# Fitting a minibinder to the ribonuclease P protein

A surface that mixes exposed hydrophobic side chains with lysines and arginines poses an awkward problem: a binder has to cover the nonpolar parts without cutting the charges off from water or a polar partner. The site here, formed by helices, strands and loops of the ribonuclease P protein component from Bacteroidia, was such a surface.

Target sequence (possibly one domain of the protein): MIQIRHTFPPEERLKGVREISGLFTAGQSFLVYPVKVVWMLTDSHQTVPVRAAFSVSKKNFKKAVHRNLLKRRMKEAYRLQKHQLVMAAGEKKMICMFVYIAKEELPYPVIEKSLITATSRLGRNLKQATLK

Starting minibinder, 94 residues: SEEEENKSLLEILEEVIKYAQEKYGVTEEEAKKAYKKLEELGYNLSDMSKKEFKKLSDYQKAVIESVMYDVVDVLPLSEEKQIDVAKKLFRLLQ

Modelled complex:
Amino acid sequence: MIQIRHTFPPEERLKGVREISGLFTAGQSFLVYPVKVVWMLTDSHQTVPVRAAFSVSKKNFKKAVHRNLLKRRMKEAYRLQKHQLVMAAGEKKMICMFVYIAKEELPYPVIEKSLITATSRLGRNLKQATLK
Amino acid sequence: SEEEENKSLLEILEEVIKYAQEKYGVTEEEAKKAYKKLEELGYNLSDMSKKEFKKLSDYQKAVIESVMYDVVDVLPLSEEKQIDVAKKLFRLLQ
């Protein structure tokens, strides 16, 4: 029986500066308002199918407290939805970043629905993707 | 409004593409590429009204929304214009 986990442990976190830079230069992106997703397949040594990072536009939100709140909301929603990506990955490995791009602070239910849609779309893309 | 709630999801998508054409100069040929993407994805958006869509579960909505966003993303717009068009779609689906 497969147990669904809603944690976000350190090995699932995308942290490397070079990997994040590579993601923005070589990755694919799409929008599910208020979130932008950037993603790519990777042949890294990661032990998990997906590593994820979260970002909030400093251009749109000058205060760190607001950015941290929005990041927390996205992380919480991701924890609840990431199983869709893990199941879709099979033996493939992915890195991705979720970027909050709205100019207004939207409530958690809106962000949650966006993350549900974003992970559904990522899952579809992941099934079709091939590493080149 | 009741008139808005009875629009099909296809009509909503068409409204978003028309918005991009009028505001940002998206050409008919560019719009046709977006509609071709919809055909490629194989979803029939004309069979469901906004009212019916809003009654779906969050997961069911997510599948359909992901298709609609995928279509809009085909439009050849700068990032700031793409965000505005995505926001228009978001607002119309509320």

The binder met the target through its fifth and sixth helices. Each design was made from the best one so far, called the reference, and compared with it. All structures and binding outcomes here were computed, not measured. Target residues are marked as such, and all others belong to the binder.

## 1. S46K

The loop substitution S46K was predicted to stabilize the complex, and this design became the reference. Neither the small, neutral serine nor the long, cationic lysine kept any consistent contact with the target, so the contacts did not explain the gain.

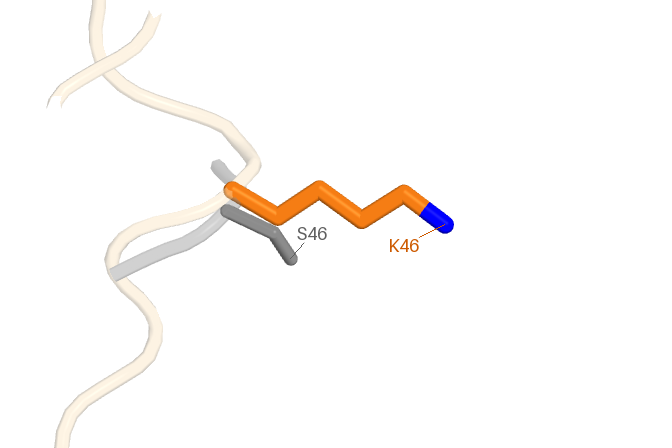
S46K, with no target residue near enough to draw; close-ups show the old side chain in gray, the new one in orange and target residues in blue. Throughout, dashed lines are the polar contacts of just the one model drawn; the text follows the consensus of the predictions, so the two can differ.

## 2. Y69H

Y69H, in helix 5, was predicted to destabilize the complex severely and was dropped. The tyrosine had rested against V32 on a target strand, whereas the histidine variant could not be placed reliably on the target. Histidine is smaller and more polar, and probably made a poor cover for the valine.

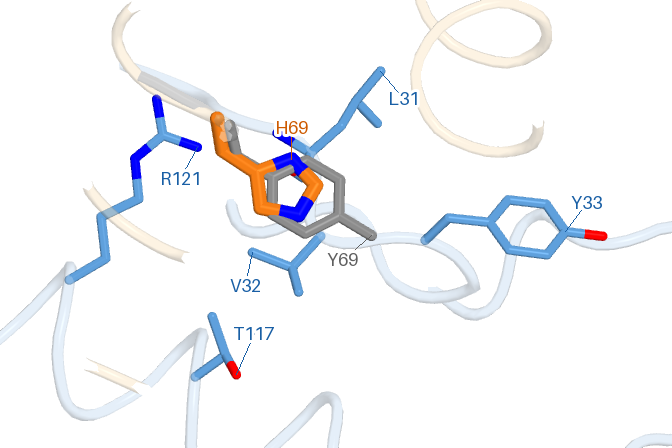
Y69H among target residues L31, V32, Y33, T117 and R121.

## 3. F90K

A large destabilization was predicted for F90K in helix 6, so the reference stood. The phenyl ring had lain against target Y33 and V110, and without it no dependable binding arrangement emerged. Lysine likely failed because it replaced a broad nonpolar face with a flexible chain whose charge is costly to bury.

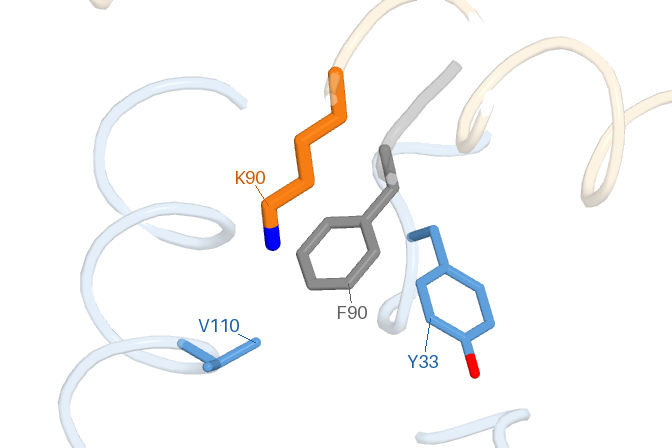
F90K beside target Y33 and V110.

## 4. E65Q and V71A

Together, the helix 5 substitutions E65Q and V71A were predicted to stabilize the complex, and both joined S46K in the reference. Glutamine kept the hydrogen bond that glutamate had made to target T117, an interaction that needs no charge. Position 71 had no lasting contact with the target as either valine or alanine.

Nearby, binder K61 no longer sat close to target K113, which may have eased repulsion between them. Neither substitution was tried alone, so the credit could not be assigned.

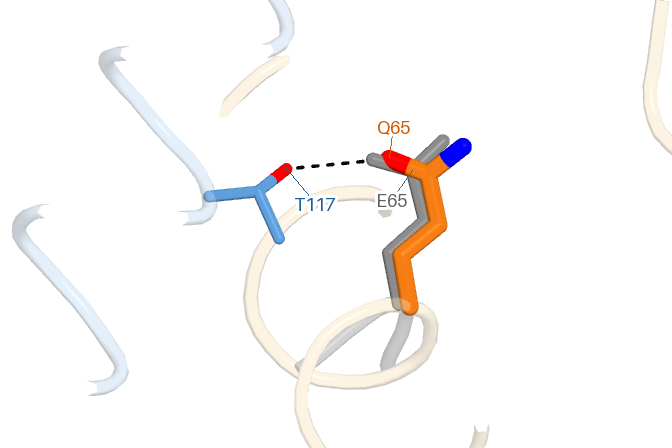
E65Q next to target T117.

## 5. F90K on the updated reference

Repeated in this background, F90K was again predicted to destabilize the complex greatly. The reference still set F90 against target Y33 and V110, and the lysine variant again had no trustworthy placement. The changes in helix 5 had apparently not made the ring dispensable, and it stayed.

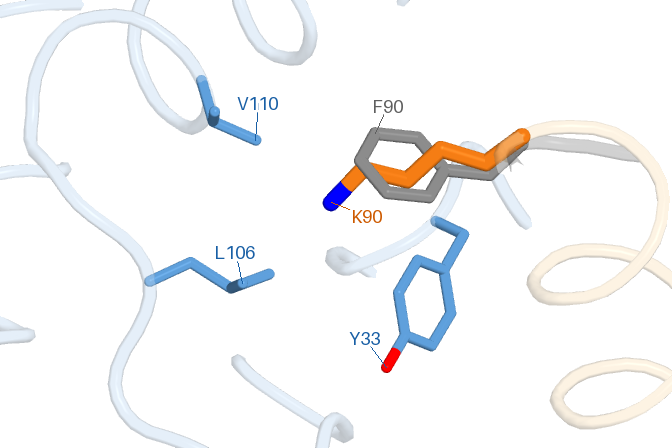
F90K laid onto the reference pose, with target Y33, L106 and V110.

## 6. A86E

Introducing A86E into helix 6 was predicted to destabilize the complex sharply, so alanine was retained. Its methyl group had touched target L31, while the variant's binding mode was uncertain. An acid may look attractive against a basic protein, but here it would have faced a leucine, probably with little room.

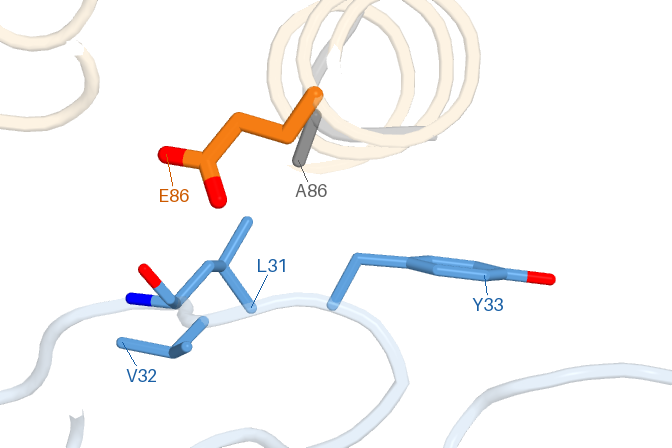
A86E near target L31, V32 and Y33.

## 7. A62E

With A62E in helix 5, the predicted complex was far less stable, and the design was set aside. Alanine had nestled against I116 and T117 on a target helix. The variant gave no reliable structure to inspect, but glutamate was plausibly too large or too polar for this close approach between helices.

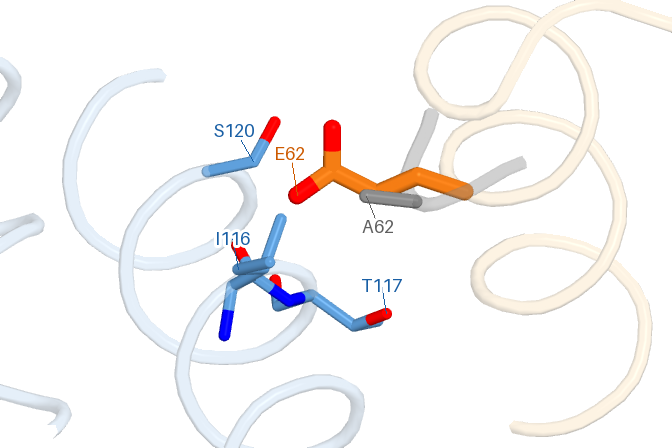
A62E facing target I116, T117 and S120.

## 8. D73M and I83M

The pairing of D73M in helix 5 with I83M in helix 6 was predicted to destabilize the complex heavily, and neither was kept. D73 had formed a salt bridge with target R121 and a hydrogen bond to the backbone of target L31. I83 had fitted among target L31, Y33 and I101.

How the variant would sit was unresolved. Methionine cannot reproduce the aspartate's polar interactions, and it is more flexible than isoleucine, so either change or both could have been responsible.

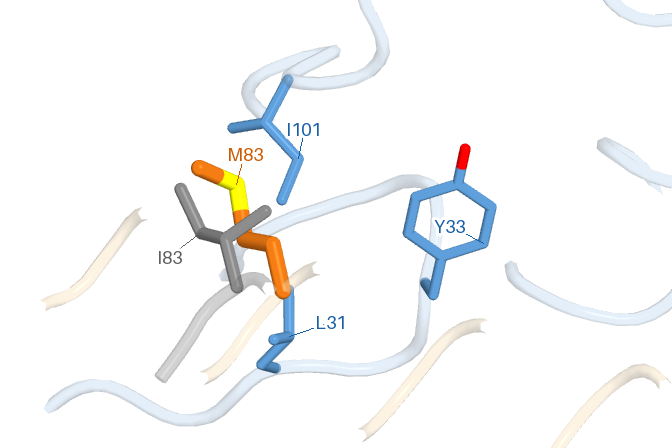
I83M with target L31, Y33 and I101.

## 9. A86K

A86K was predicted to destabilize the complex strongly and was discarded. Where alanine had met target L31, lysine left the binder without a credible docking position. Since both charges had now fared badly here, the likely problem was bulk or the burial of charge, whatever its sign.

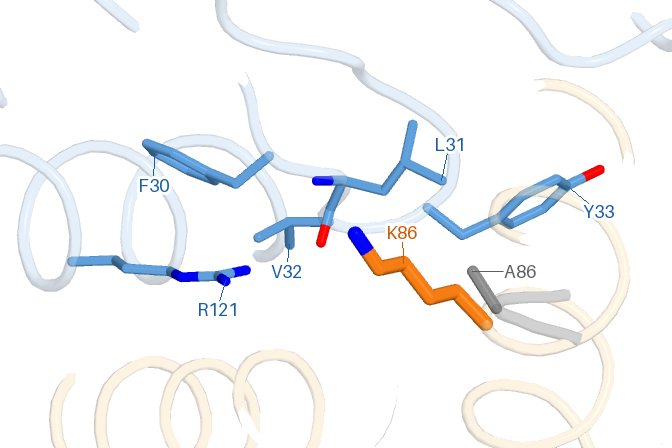
A86K laid onto the reference pose, with target F30, L31, V32, Y33 and R121.

## 10. I83L

The isomer swap I83L was predicted to destabilize the complex, so isoleucine remained. Leucine still reached target Y33 and I101 but lost target L31, as did binder A86. A new contact between binder Y69 and target T117 evidently did not compensate. Moving the side chain's branch one carbon outward seemed to loosen the fit of helix 6 against the target strand.

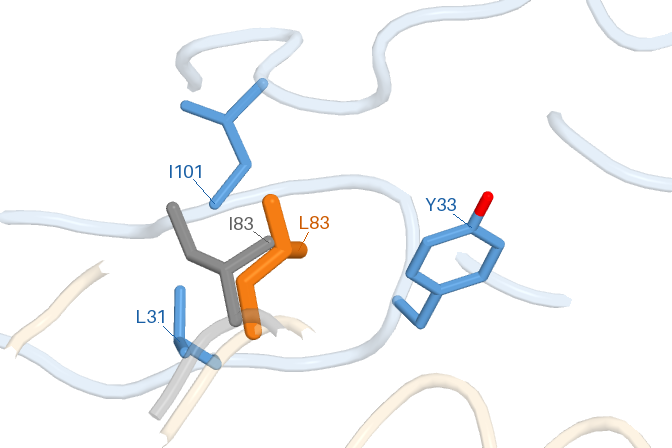
I83L amid target L31, Y33 and I101.

## 11. S66N

S66N, in helix 5, was predicted to stabilize the complex greatly and entered the reference. Serine had leaned on target R121 and hydrogen bonded to target R124. Asparagine stayed against that same R121 but bonded to the backbone of target T117 instead. Elsewhere, binder Y69 gained a hydrogen bond to the backbone of target Y33, while binder D70 stopped packing against target R121 but kept their salt bridge.

Backbone groups move less than the tip of an arginine, so the new bonds may have anchored the helix more firmly.

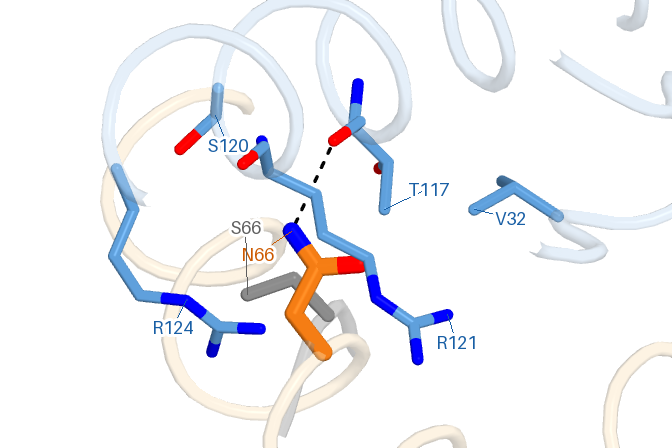
S66N surrounded by target V32, T117, S120, R121 and R124.

## 12. K87N

For K87N in helix 6, the prediction was a major destabilization, and lysine was kept. K87 had lain along target Y33, whereas the variant had no well-defined bound position. Lysine's methylene groups can cover an aromatic ring while its charge stays in water, which the short, polar asparagine probably could not imitate.

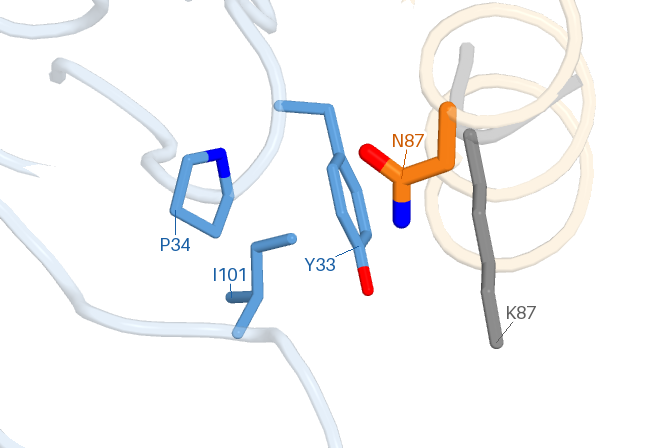
K87N laid onto the reference pose, with target Y33, P34 and I101.

## 13. E80R

The charge reversal E80R in helix 6 left the predicted stability essentially unchanged, and the reference was not replaced. Glutamate had formed a salt bridge with K103 in a target loop, while arginine found no regular partner. That bridge presumably contributed little, as is common for ion pairs exposed to water.

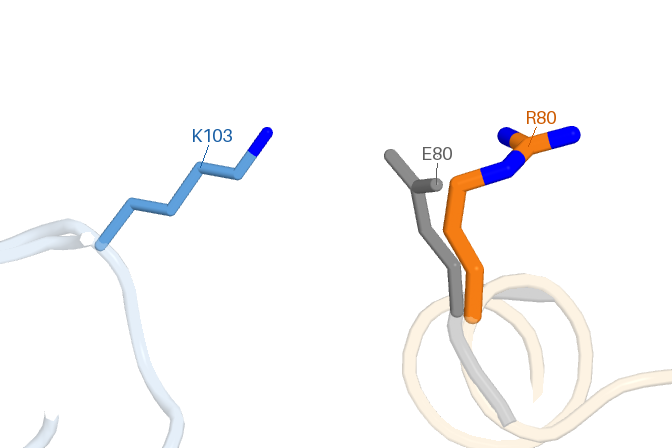
E80R near target K103.

## 14. D58Y

D58Y, in helix 5, was predicted to destabilize the complex and was not carried forward. Both side chains touched target K113 and I116, so the contacts offered no clear explanation. A negative charge near the lysine may have helped even without a salt bridge.

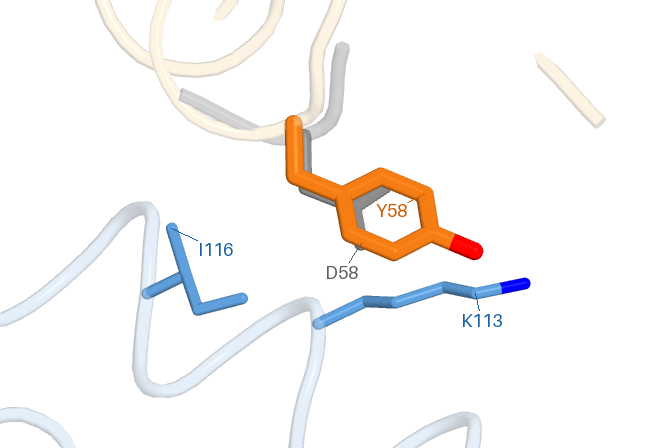
D58Y alongside target K113 and I116.

## 15. I83W

The predicted complex was badly destabilized by I83W, so the reference held. Isoleucine had sat against target L31, Y33 and I101, but the tryptophan variant could not be positioned with any certainty. The indole was probably too large. Taken with I83L, this suggested that the patch selected for shape as well as hydrophobicity.

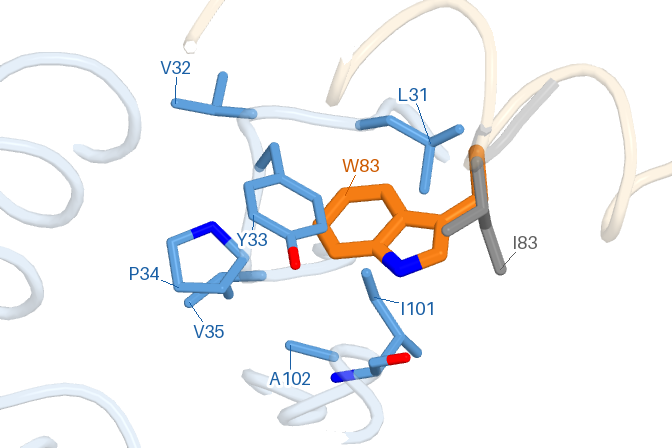
I83W laid onto the reference pose, with target residues including L31, Y33 and I101.

## 16. E79H

E79H, in helix 6, was predicted to destabilize the complex by a wide margin and was rejected. Histidine still lay against target K36, but glutamate's salt bridge to that lysine was gone. Histidine is mostly uncharged at neutral pH, so the lost ion pair was the likely cause. The contrast with binder E80 showed how much neighboring acids could differ in predicted importance.

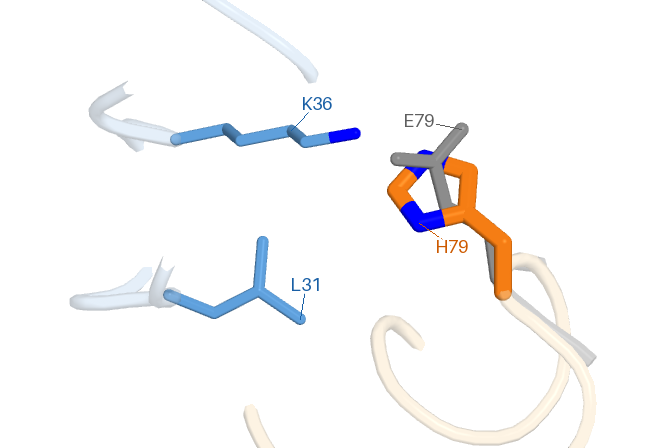
E79H with target L31 and K36.

## 17. N66D and Q82N

Combining N66D in helix 5 with Q82N in helix 6 was predicted to destabilize the complex severely, and both were dropped. N66 had bonded to the backbone of target T117 and rested on target R121, while Q82 had only grazed target L31. The variant yielded no convincing arrangement.

Aspartate lacks the amide hydrogens that can donate to a backbone carbonyl, which offered one possible explanation. However, the effect of shortening Q82 could not be separated from it.

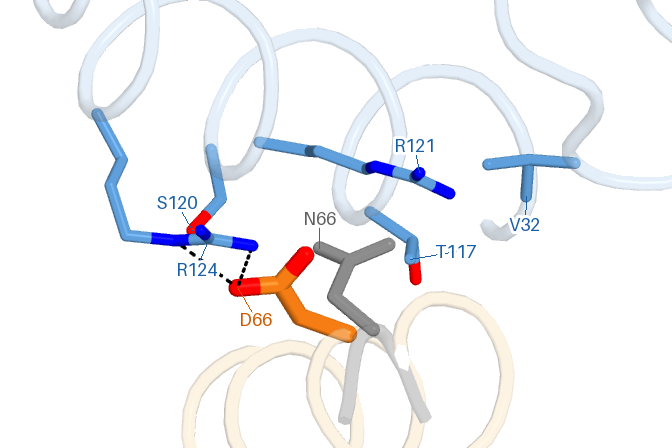
N66D among target V32, T117, S120, R121 and R124.

## 18. Y59T and D73L

A steep loss of stability was predicted for the helix 5 pair Y59T and D73L, leaving the reference intact. Y59 had hydrogen bonded to target Q81 and packed against target Q81, Q84 and I116, of which threonine only brushed the last. D73L traded the salt bridge with target R121 for a nonpolar contact with target L31. That contact apparently could not offset the combined losses, although each substitution's share remained unknown.

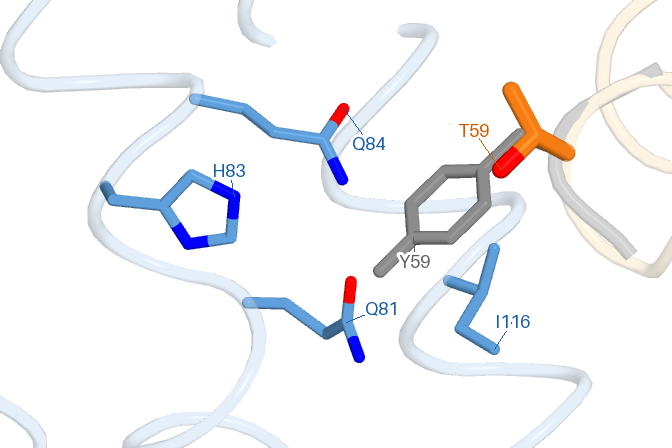
Y59T near target Q81, H83, Q84 and I116.

## 19. A62R

A62R was predicted to destabilize the complex strongly, so alanine stayed. Arginine still touched target I116 and T117, but its neighbors suffered: binder D58 lost target I116, and binder Y59 lost its packing and hydrogen bond with target Q81. The long side chain probably wedged this end of helix 5 away. As A62E had also fared poorly, size was a better explanation than the sign of the charge.

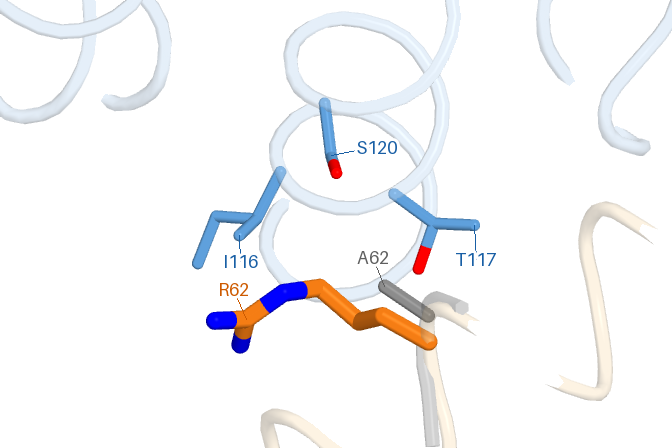
A62R facing target I116, T117 and S120.

## What this target wants from a binder

The best overall was design 11, which carried S46K, E65Q, S66N and V71A and was predicted to form a far more stable complex than the starting binder.

Final sequence: SEEEENKSLLEILEEVIKYAQEKYGVTEEEAKKAYKKLEELGYNLKDMSKKEFKKLSDYQKAVIQNVMYDAVDVLPLSEEKQIDVAKKLFRLLQ

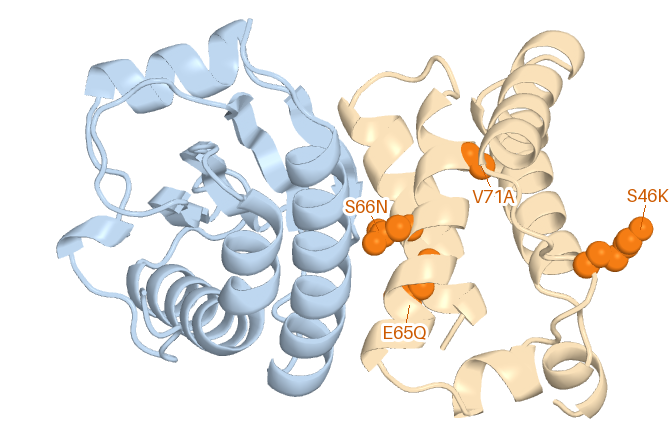
The final complex, with the target in pale blue, the binder in pale orange and the side chains that differ from the start as orange spheres.

The predictions favored a closely fitted nonpolar cover for target L31, V32, Y33, I101 and V110. On the binder, that meant aromatic rings at Y69 and F90, the branched shape of I83 and the long aliphatic stem of K87. They also favored small side chains at binder positions 62 and 86, where alanine beat long residues of either charge.

Among polar groups, the predictions favored asparagine at binder position 66, bonded to the target backbone, and an acid at 79 opposite target K36. The best design also kept D70 paired with target R121 and R124, D73 with target R121, Q65 with target T117 and Y59 with target Q81, though none of these was tested alone. Aspartate was preferred to tyrosine at binder position 58, while position 80 tolerated a charge reversal.

By these predictions, the things to avoid were bulk at close approaches, smaller or more polar replacements on the hydrophobic patch, and acids added merely because the target was basic.